# Designing a minibinder against a VOC family protein

The surface this binder covers is a stretch of β-strands lined with tyrosines and methionines, bordered by loops and short helices. It belongs to a VOC family protein from a Clostridiales bacterium, and the 78-residue binder lies against it with its second and third helices.

Target: MIEVYLSFNGNAAEAAAFYQQVFDAPEPYIMRFSDMPREEQEQTPPGAEDLVMYANVKTYAGDIMMSDMMPGTSVTPNEGVWITFSHEDLGRLRKHFDALAKDGEVIMPLEQTFFSKLYGQVKDKFGFYWMIMSPE

Starting binder: RRRRRRLRRSRLVRVEDDAGRSADVPVADPGAVDDLDEEDLYDILVAAYRTIQRQGVYSRQATNVLAMSAHLVYRKRQ

In silico complex, binder last:
């Protein structure tokens, strides 16, 4: 099994809610750094308590794992990696594509091609690249 | 206060930051993961977080260790 793990620079909780809505998934599992017990001498830095240590969005097509980078480190998505969602239900493809495209960039509009009944490419609002397609 | 039994099936992994600071962080022993319950895995996660926070080793390695330890807790909660 290959699974998707996405890293964020502080907005993984927003991303979890977004992917939940895109894929009509159940309530995301979210564990934040502030969910950890604390002793008096251990303090979460300001602005770090909302950071996501681990989140999981359980879609019907597979889980999306997510976390925020700890303070002082960062990541940048790149165009060399594409997440492909493939499904036979064309109405579902349209729904997911349109939702993924919200506040994002449509790279190829979702349309019939010579190789697929529906195929499209989108960069979502978090900068991750998606191919949305029918299997035939 | 002492949770010796809850960490018996853990091992230490070294995490470092770009400044050369390091910490030996407890993680679940890979051979014991299936035998550990959710409470055991959570206790290991808490110990890992406390070690990283106390030592101030904020790095990609530390992020990954915490995320993967939290993933083990998630799996047991399913």
């Amino acid at each position: 099994m290959i699974e998707v793990y996405l890293s964020f620079n502080g907005n993984a909780a927003e991303a979890a809610a977004f992917y939940q809505q895109v894929f009509d998934a159940p309530e995301p599992y979210i564990m934040r750094f502030s969910d950890m017990p604390r002793e008096e001498q251990e303090q979460t830095p300001p602005g770090a308590e909302d950071l996501v240590m681990y989140a999981n969005v359980k879609t019907y097509a597979g889980d999306i794992m997510m976390s925020d980078m700890m303070p002082g480190t960062s990541v940048t998505p790149n165009e060399g990696v594409w997440i492909t969602f493939s499904h036979e239900d064309l109405g579902r493809l349209r729904k997911h594509f349109d939702a993924l495209a919200k506040d994002g960039e449509v790279i190829m509009p979702l349309e019939q091609t010579f190789f697929s009944k529906l195929y499209g490419q989108v960069k979502d609002k978090f900068g991750f690249y998606w191919m949305i397609m029918s299997p035939e | 206060r002492r949770r010796r039994r809850r960490l018996r099936r853990s091992r230490l992994v070294r995490v470092e930051d770009d400044a050369g600071r390091s910490a030996d962080v407890p993680v679940a022993d890979p051979g014991a993961v299936d035998d550990l319950d959710e409470e055991d895995l959570y206790d290991i996660l808490v110990a890992a977080y406390r070690t990283i926070q106390r030592q101030g080793v904020y790095s990609r390695q530390a992020t990954n260790v915490l995320a993967m330890s939290a993933h083990l807790v998630y799996r047991k909660r399913q």

All structures here are computed models, and all binding outcomes are predictions drawn from them, with nothing measured. Swaps are always in the binder. Each mutant is built on the running best and compared with it.

## Helix 2 and the methionine patch

L45→M + V46→T likely gives a poorer binder than the running best, which is the starting design. In helix 2, L45 rests on target M31 and M53, and V46 on target P37. The replacements keep these partners and add target M36, but binder Y49 and A70 lose target M53. The extra reach may come at the expense of neighboring packing.

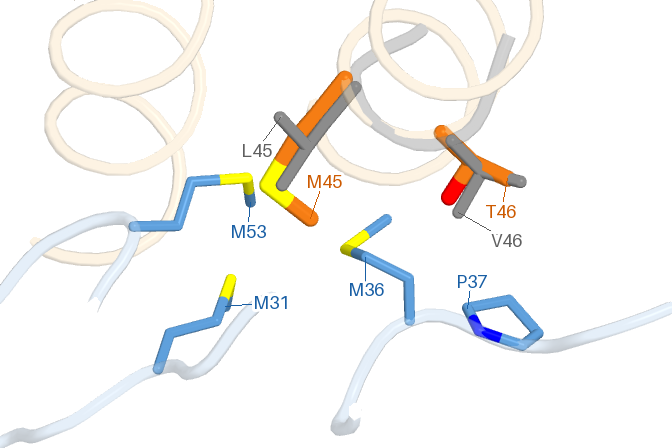
L45→M + V46→T by target M31, M36, P37 and M53, with old side chains gray, new ones orange and target residues blue. These views use one predicted model apiece and draw its polar contacts as dashes; some don't hold up in repeat predictions, and the text doesn't count them.

## The connecting loop and helix 3

With Y58→L + A67→G, the binder is predicted to bind about as strongly. Leucine takes over the loop tyrosine's contact with target M70, suggesting that a nonpolar chain can stand in for the ring. Glycine only grazes target Y5, where alanine sat snugly. The starting design stays.

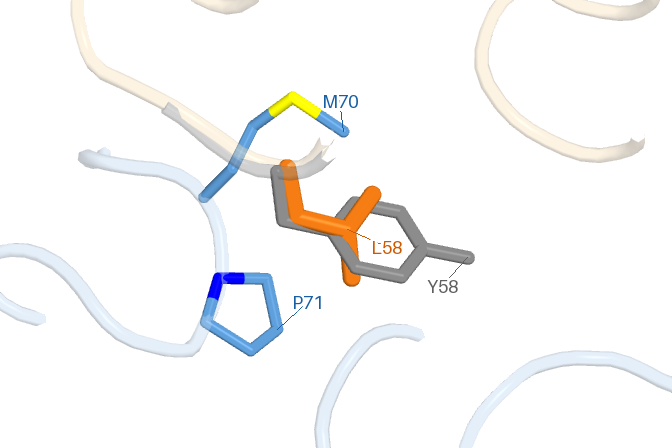
Y58→L beside target M70 and P71.

A62→E + Q78→G impairs predicted binding. The old residues only brush target M70 and K58, respectively, and the new ones make no lasting contact. Nearby, binder T63 and L66 lose their links to target M70, and binder R77 loses its hydrogen bond to target Y29. A charge beside the methionine may be unwelcome, though the swaps cannot be separated.

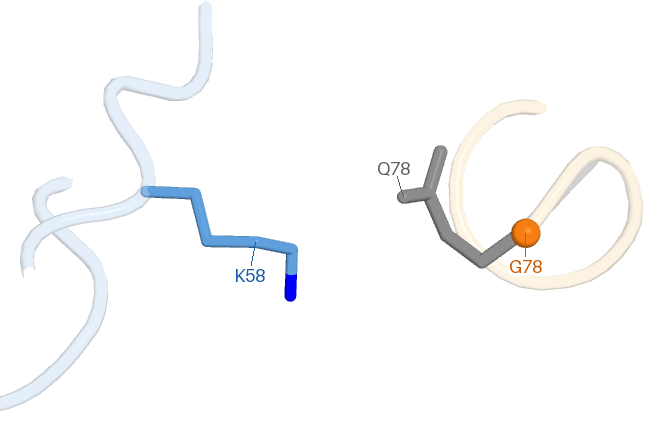
Q78→G near target K58.

For mutant S59→I + Y74→F, modeled binding is preserved, and the running best is unchanged. Loop position 59 has little contact either way. F74 gives up the hydrogen bond to target N56, but stays against target Y29, Y54 and N56 and adds K58. The ring seems to matter more than its hydroxyl.

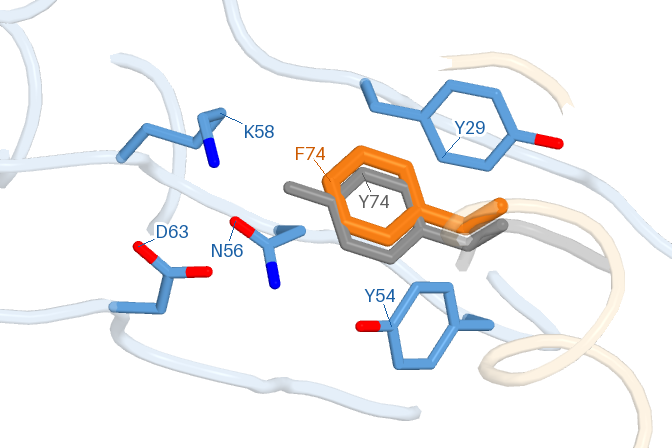
Y74→F among target Y29, Y54, N56, K58 and D63.

If R60→S + A67→E goes ahead, the running best is expected to remain the better binder. R60 lies along target M69 and hydrogen-bonds to the backbone of target S74, while the short serine hardly reaches the surface. E67 gains a hydrogen bond to target Y5, but that may not repay the lost arginine contacts or the cost of partly burying a charge.

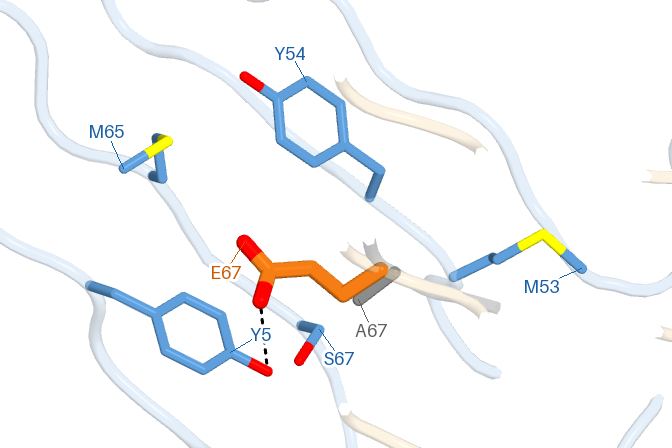
A67→E near target Y5, M65 and S67.

## The nonpolar center and its rim

Mutant Y42→F + I52→F is classed as affinity-enhancing in the prediction. In helix 2, Y42 only skims target D35, M36 and P37, whereas phenylalanine settles onto M36 and P37, nonpolar partners that suit a ring without a hydroxyl. F52 loses isoleucine's contact with target M70, so position 42 is the easier explanation, though neither swap is isolated. Both carry forward.

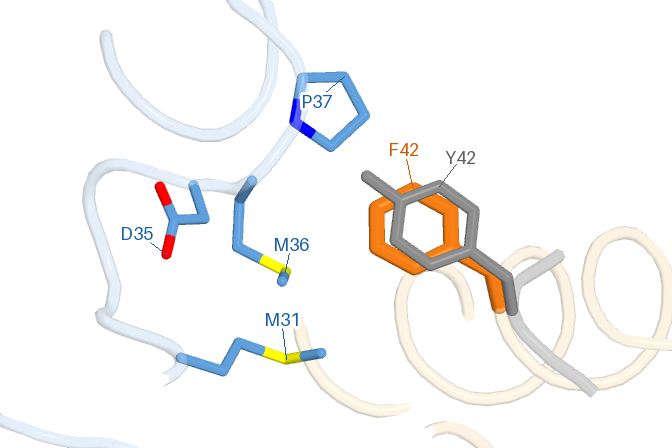
Y42→F beside target D35, M36 and P37.

L45→Y + Y58→E + L66→E likely makes a far poorer binder, and no reliable complex emerges. The original residues cover target M31, F33, M53 and M70. Placing carboxylates and a bulky ring against this oily patch plausibly disrupts it.

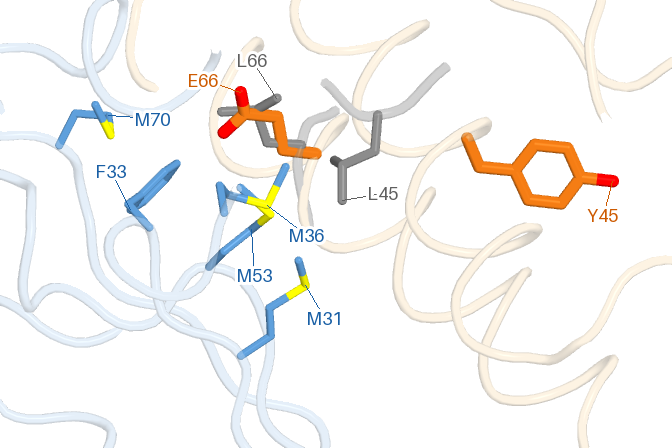
L66→E and L45→Y by target M31, F33, M53 and M70.

Given Y49→F + Y58→K + Y74→P, the binder should bind less strongly, according to the model. F49 keeps its packing but cannot hydrogen-bond to target T44, and K58 still leans on target M70. P74 retains only target Y29, giving up Y54 and N56. Proline may also distort helix 3.

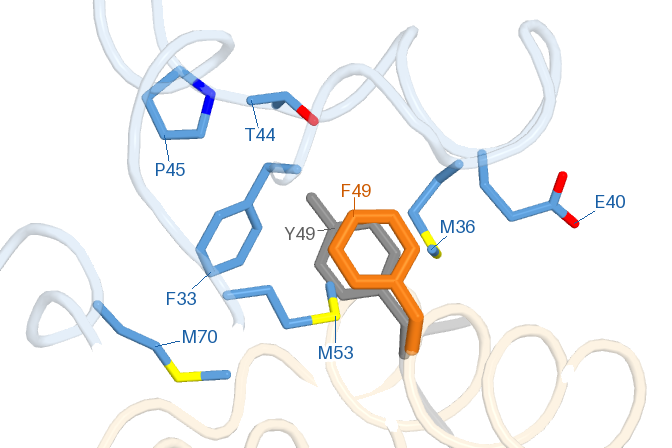
Y49→F among target F33, M36, E40 and T44.

Q53→L + Q55→R + N64→P improves predicted binding. L53 trades glutamine's hydrogen bonds to the backbone of target E40 and Q43 for packing against those residues. P64 likewise replaces a hydrogen bond to target Y5 with packing, while position 55 stays off the target. Exposed hydrogen bonds compete with water, so nonpolar contact may be worth more here. All three swaps enter the running best.

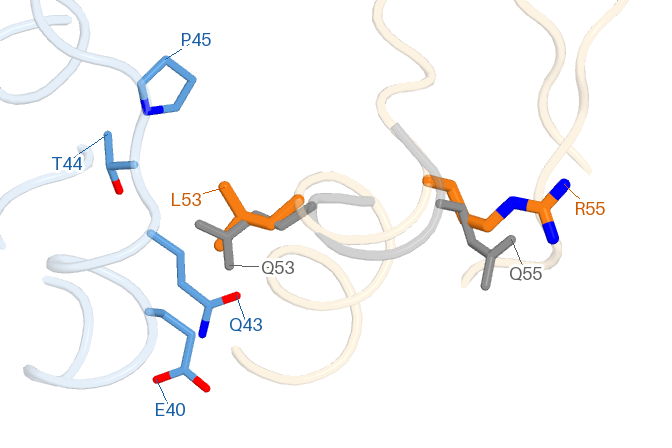
Q53→L and Q55→R, with target E40, Q43, T44 and P45.

## Polar and aromatic contacts along both helices

For mutant R50→V + Y74→S, computed binding is greatly diminished, with no dependable placement on the target. Valine cannot form R50's salt bridge with target E40, and serine cannot fill the ring's place against target Y29, Y54 and N56. Either loss could matter, although position 74 has now fared well only with an aromatic residue.

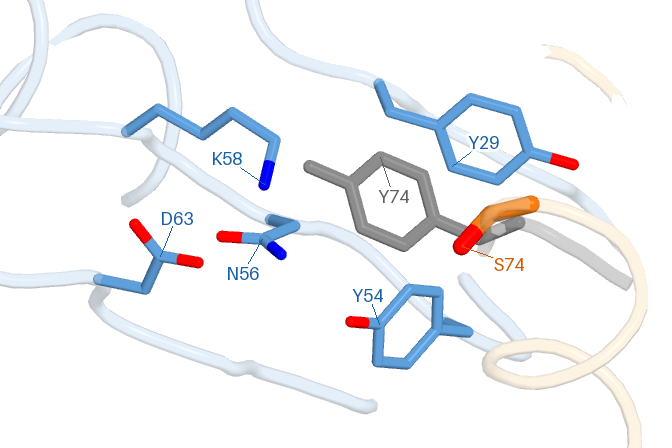
Y74→S near target Y29, Y54, N56 and K58.

If R2→F + F42→Y + H71→Y goes ahead, the running best is predicted to win by a wide margin. Position 2 is off the interface. Y42 hydrogen-bonds to the backbone of target D35 but leaves target M36. Y71 still lies against target Y54 and M65, without histidine's hydrogen bond to Y54. Binder P64 and A67 also lose target Y5, hinting that the larger ring displaces helix 3.

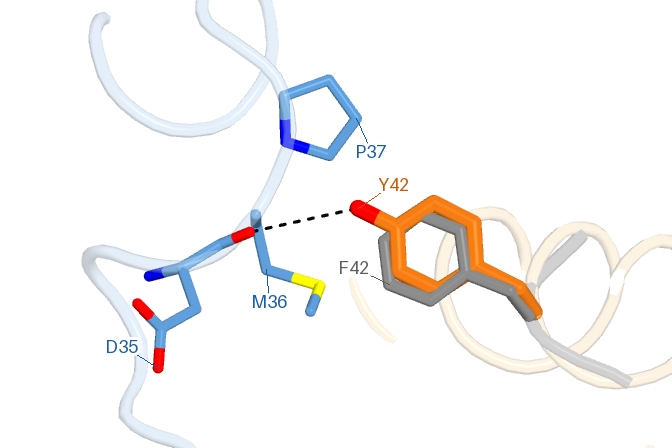
F42→Y beside target D35, M36 and P37.

Mutant V46→M + F52→L is classed as strongly affinity-reducing in the prediction. M46 keeps target P37 and E40 and adds M36, while position 52 has no stable contact before or after. Binder L53 loses target E40 and binder R77 loses target Y29, but these small shifts do not readily explain so large a drop.

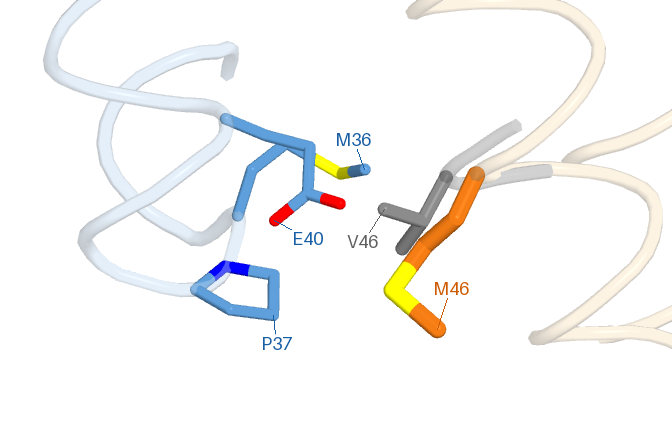
V46→M by target M36, P37 and E40.

## The face of helix 3

L66→Y + A70→L likely yields a much poorer binder. Y66 keeps leucine's partners, target F33 and M53, and L70 adds target M31 to alanine's M53 and Y54. Meanwhile binder L45 loses target M31 and M53, and binder F42 loses target M36. The added bulk seems to lever helix 2 away from the methionines.

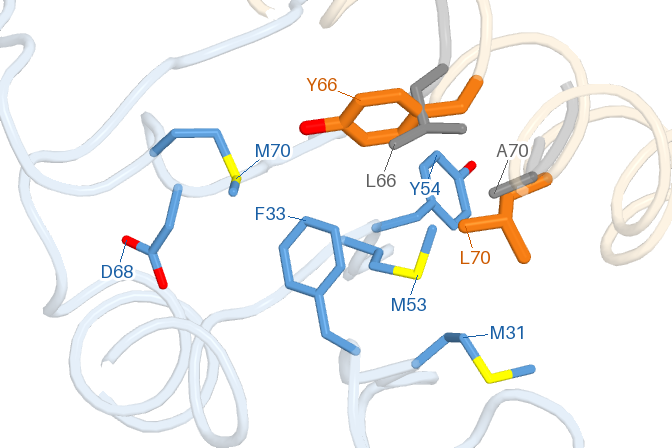
A70→L and L66→Y among target M31, F33, M53 and Y54.

With T63→F + A70→H + R77→F, the binder is expected to bind far less strongly, and its position becomes uncertain. T63 sits against target M69 and A70 against target M53 and Y54, where rings may not fit. Phenylalanine also cannot replace R77's hydrogen bond to target Y29.

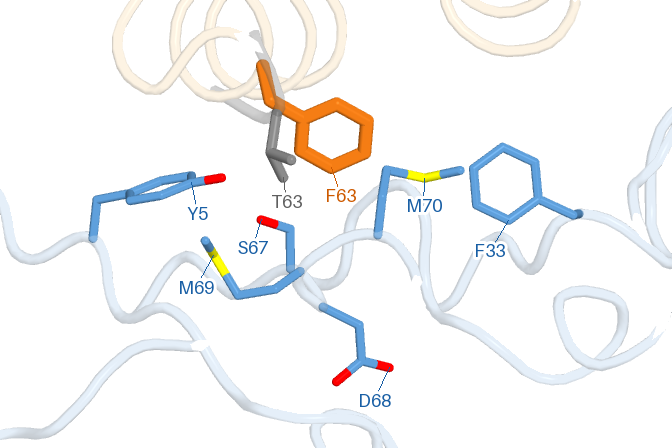
T63→F near target S67, D68, M69 and M70.

## Helix 2 and the start of helix 3

L45→K + V46→L + L53→F severely impairs predicted binding, leaving no trustworthy bound arrangement. Lysine brings a charge to where L45 meets target M31, M36 and M53, which makes it the chemical suspect. The other swaps add bulk beside target P37, E40 and Q43 and could contribute too.

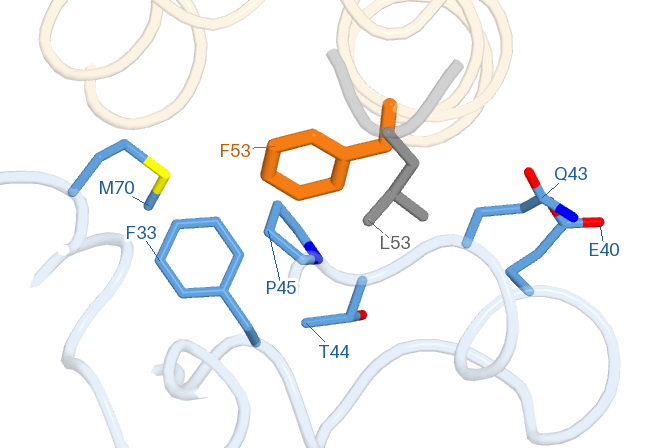
L53→F near target E40, Q43, T44 and P45.

For mutant Y49→F + R60→P, modeled binding is diminished. F49 again keeps its packing and loses the hydrogen bond to target T44. P60 still touches target M69, but gives up V75 and the bond to the S74 backbone. Every mutant changing either position has fallen behind, though always with other swaps present.

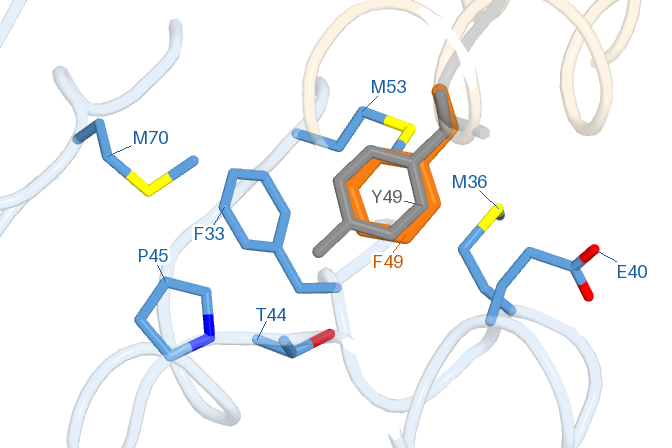
Y49→F by target F33, M36, T44 and M53.

If L53→M + P64→N goes ahead, the running best is predicted to be outperformed. The binder's new M53 keeps target Q43 and exchanges E40 for P45, while N64 restores the hydrogen bond to target Y5. Binder Y58 gains target P45 and P71, and binder A62 gains target M70. Flexible methionine may let this edge close more snugly. The reversal at 64 also suggests that proline was not essential to the earlier gain. Both swaps are kept.

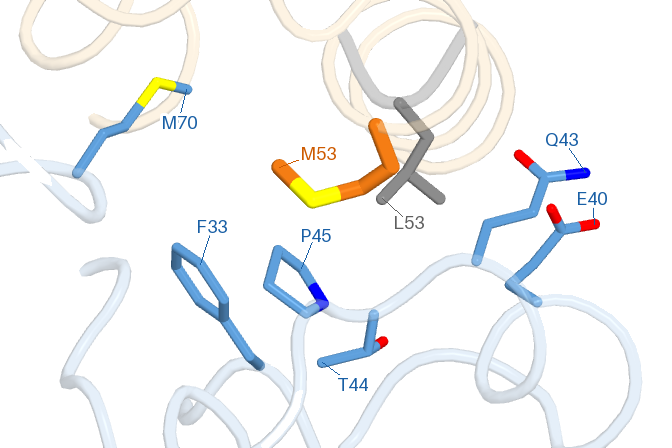
L53→M near target E40, Q43, T44 and P45.

## What this target wants from a binder

That last mutant is the best overall. It has a confidently modeled interface and is predicted to bind far better than the start, from which it differs by Y42→F + I52→F + Q53→M + Q55→R.

Final binder: RRRRRRLRRSRLVRVEDDAGRSADVPVADPGAVDDLDEEDLFDILVAAYRTFMRRGVYSRQATNVLAMSAHLVYRKRQ

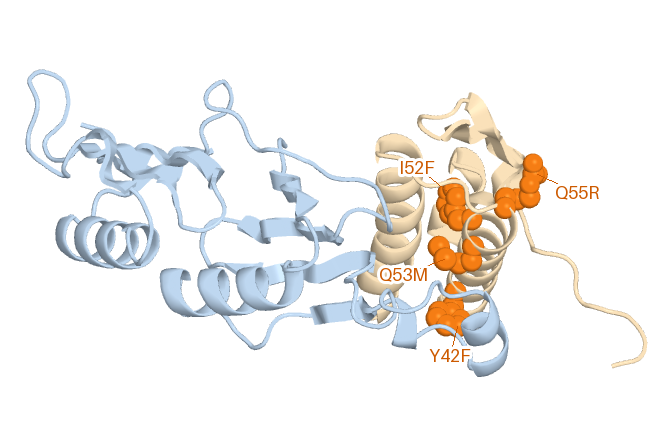
The whole final complex, with the target pale blue, the binder pale orange and side chains that differ from the start as orange spheres.

Since the swaps come in groups, preferences at single positions are inferences. The predictions favor a closely fitted nonpolar center, with binder F42, L45, V46, Y49 and L66 covering target M31, F33, M36, P37 and M53. They favor small residues at binder positions 67 and 70, methionine at 53 near target Q43 and P45, and tyrosine or leucine at 58 against target M70.

Around that center, the models favor an aromatic ring at binder position 74, with or without a hydroxyl. They also support keeping the binder's polar links: Y49 to target T44, R50 to target E40, N64 to target Y5, H71 to target Y54 and R77 to target Y29. Binder R60 and T63 are best left along target M69.

The predictions disfavor charges at binder positions 45 and 66, extra bulk at 46, 66 and 70, and losing the ring at 74. A swap that touches more of the target is no bargain if it pushes its neighbors off.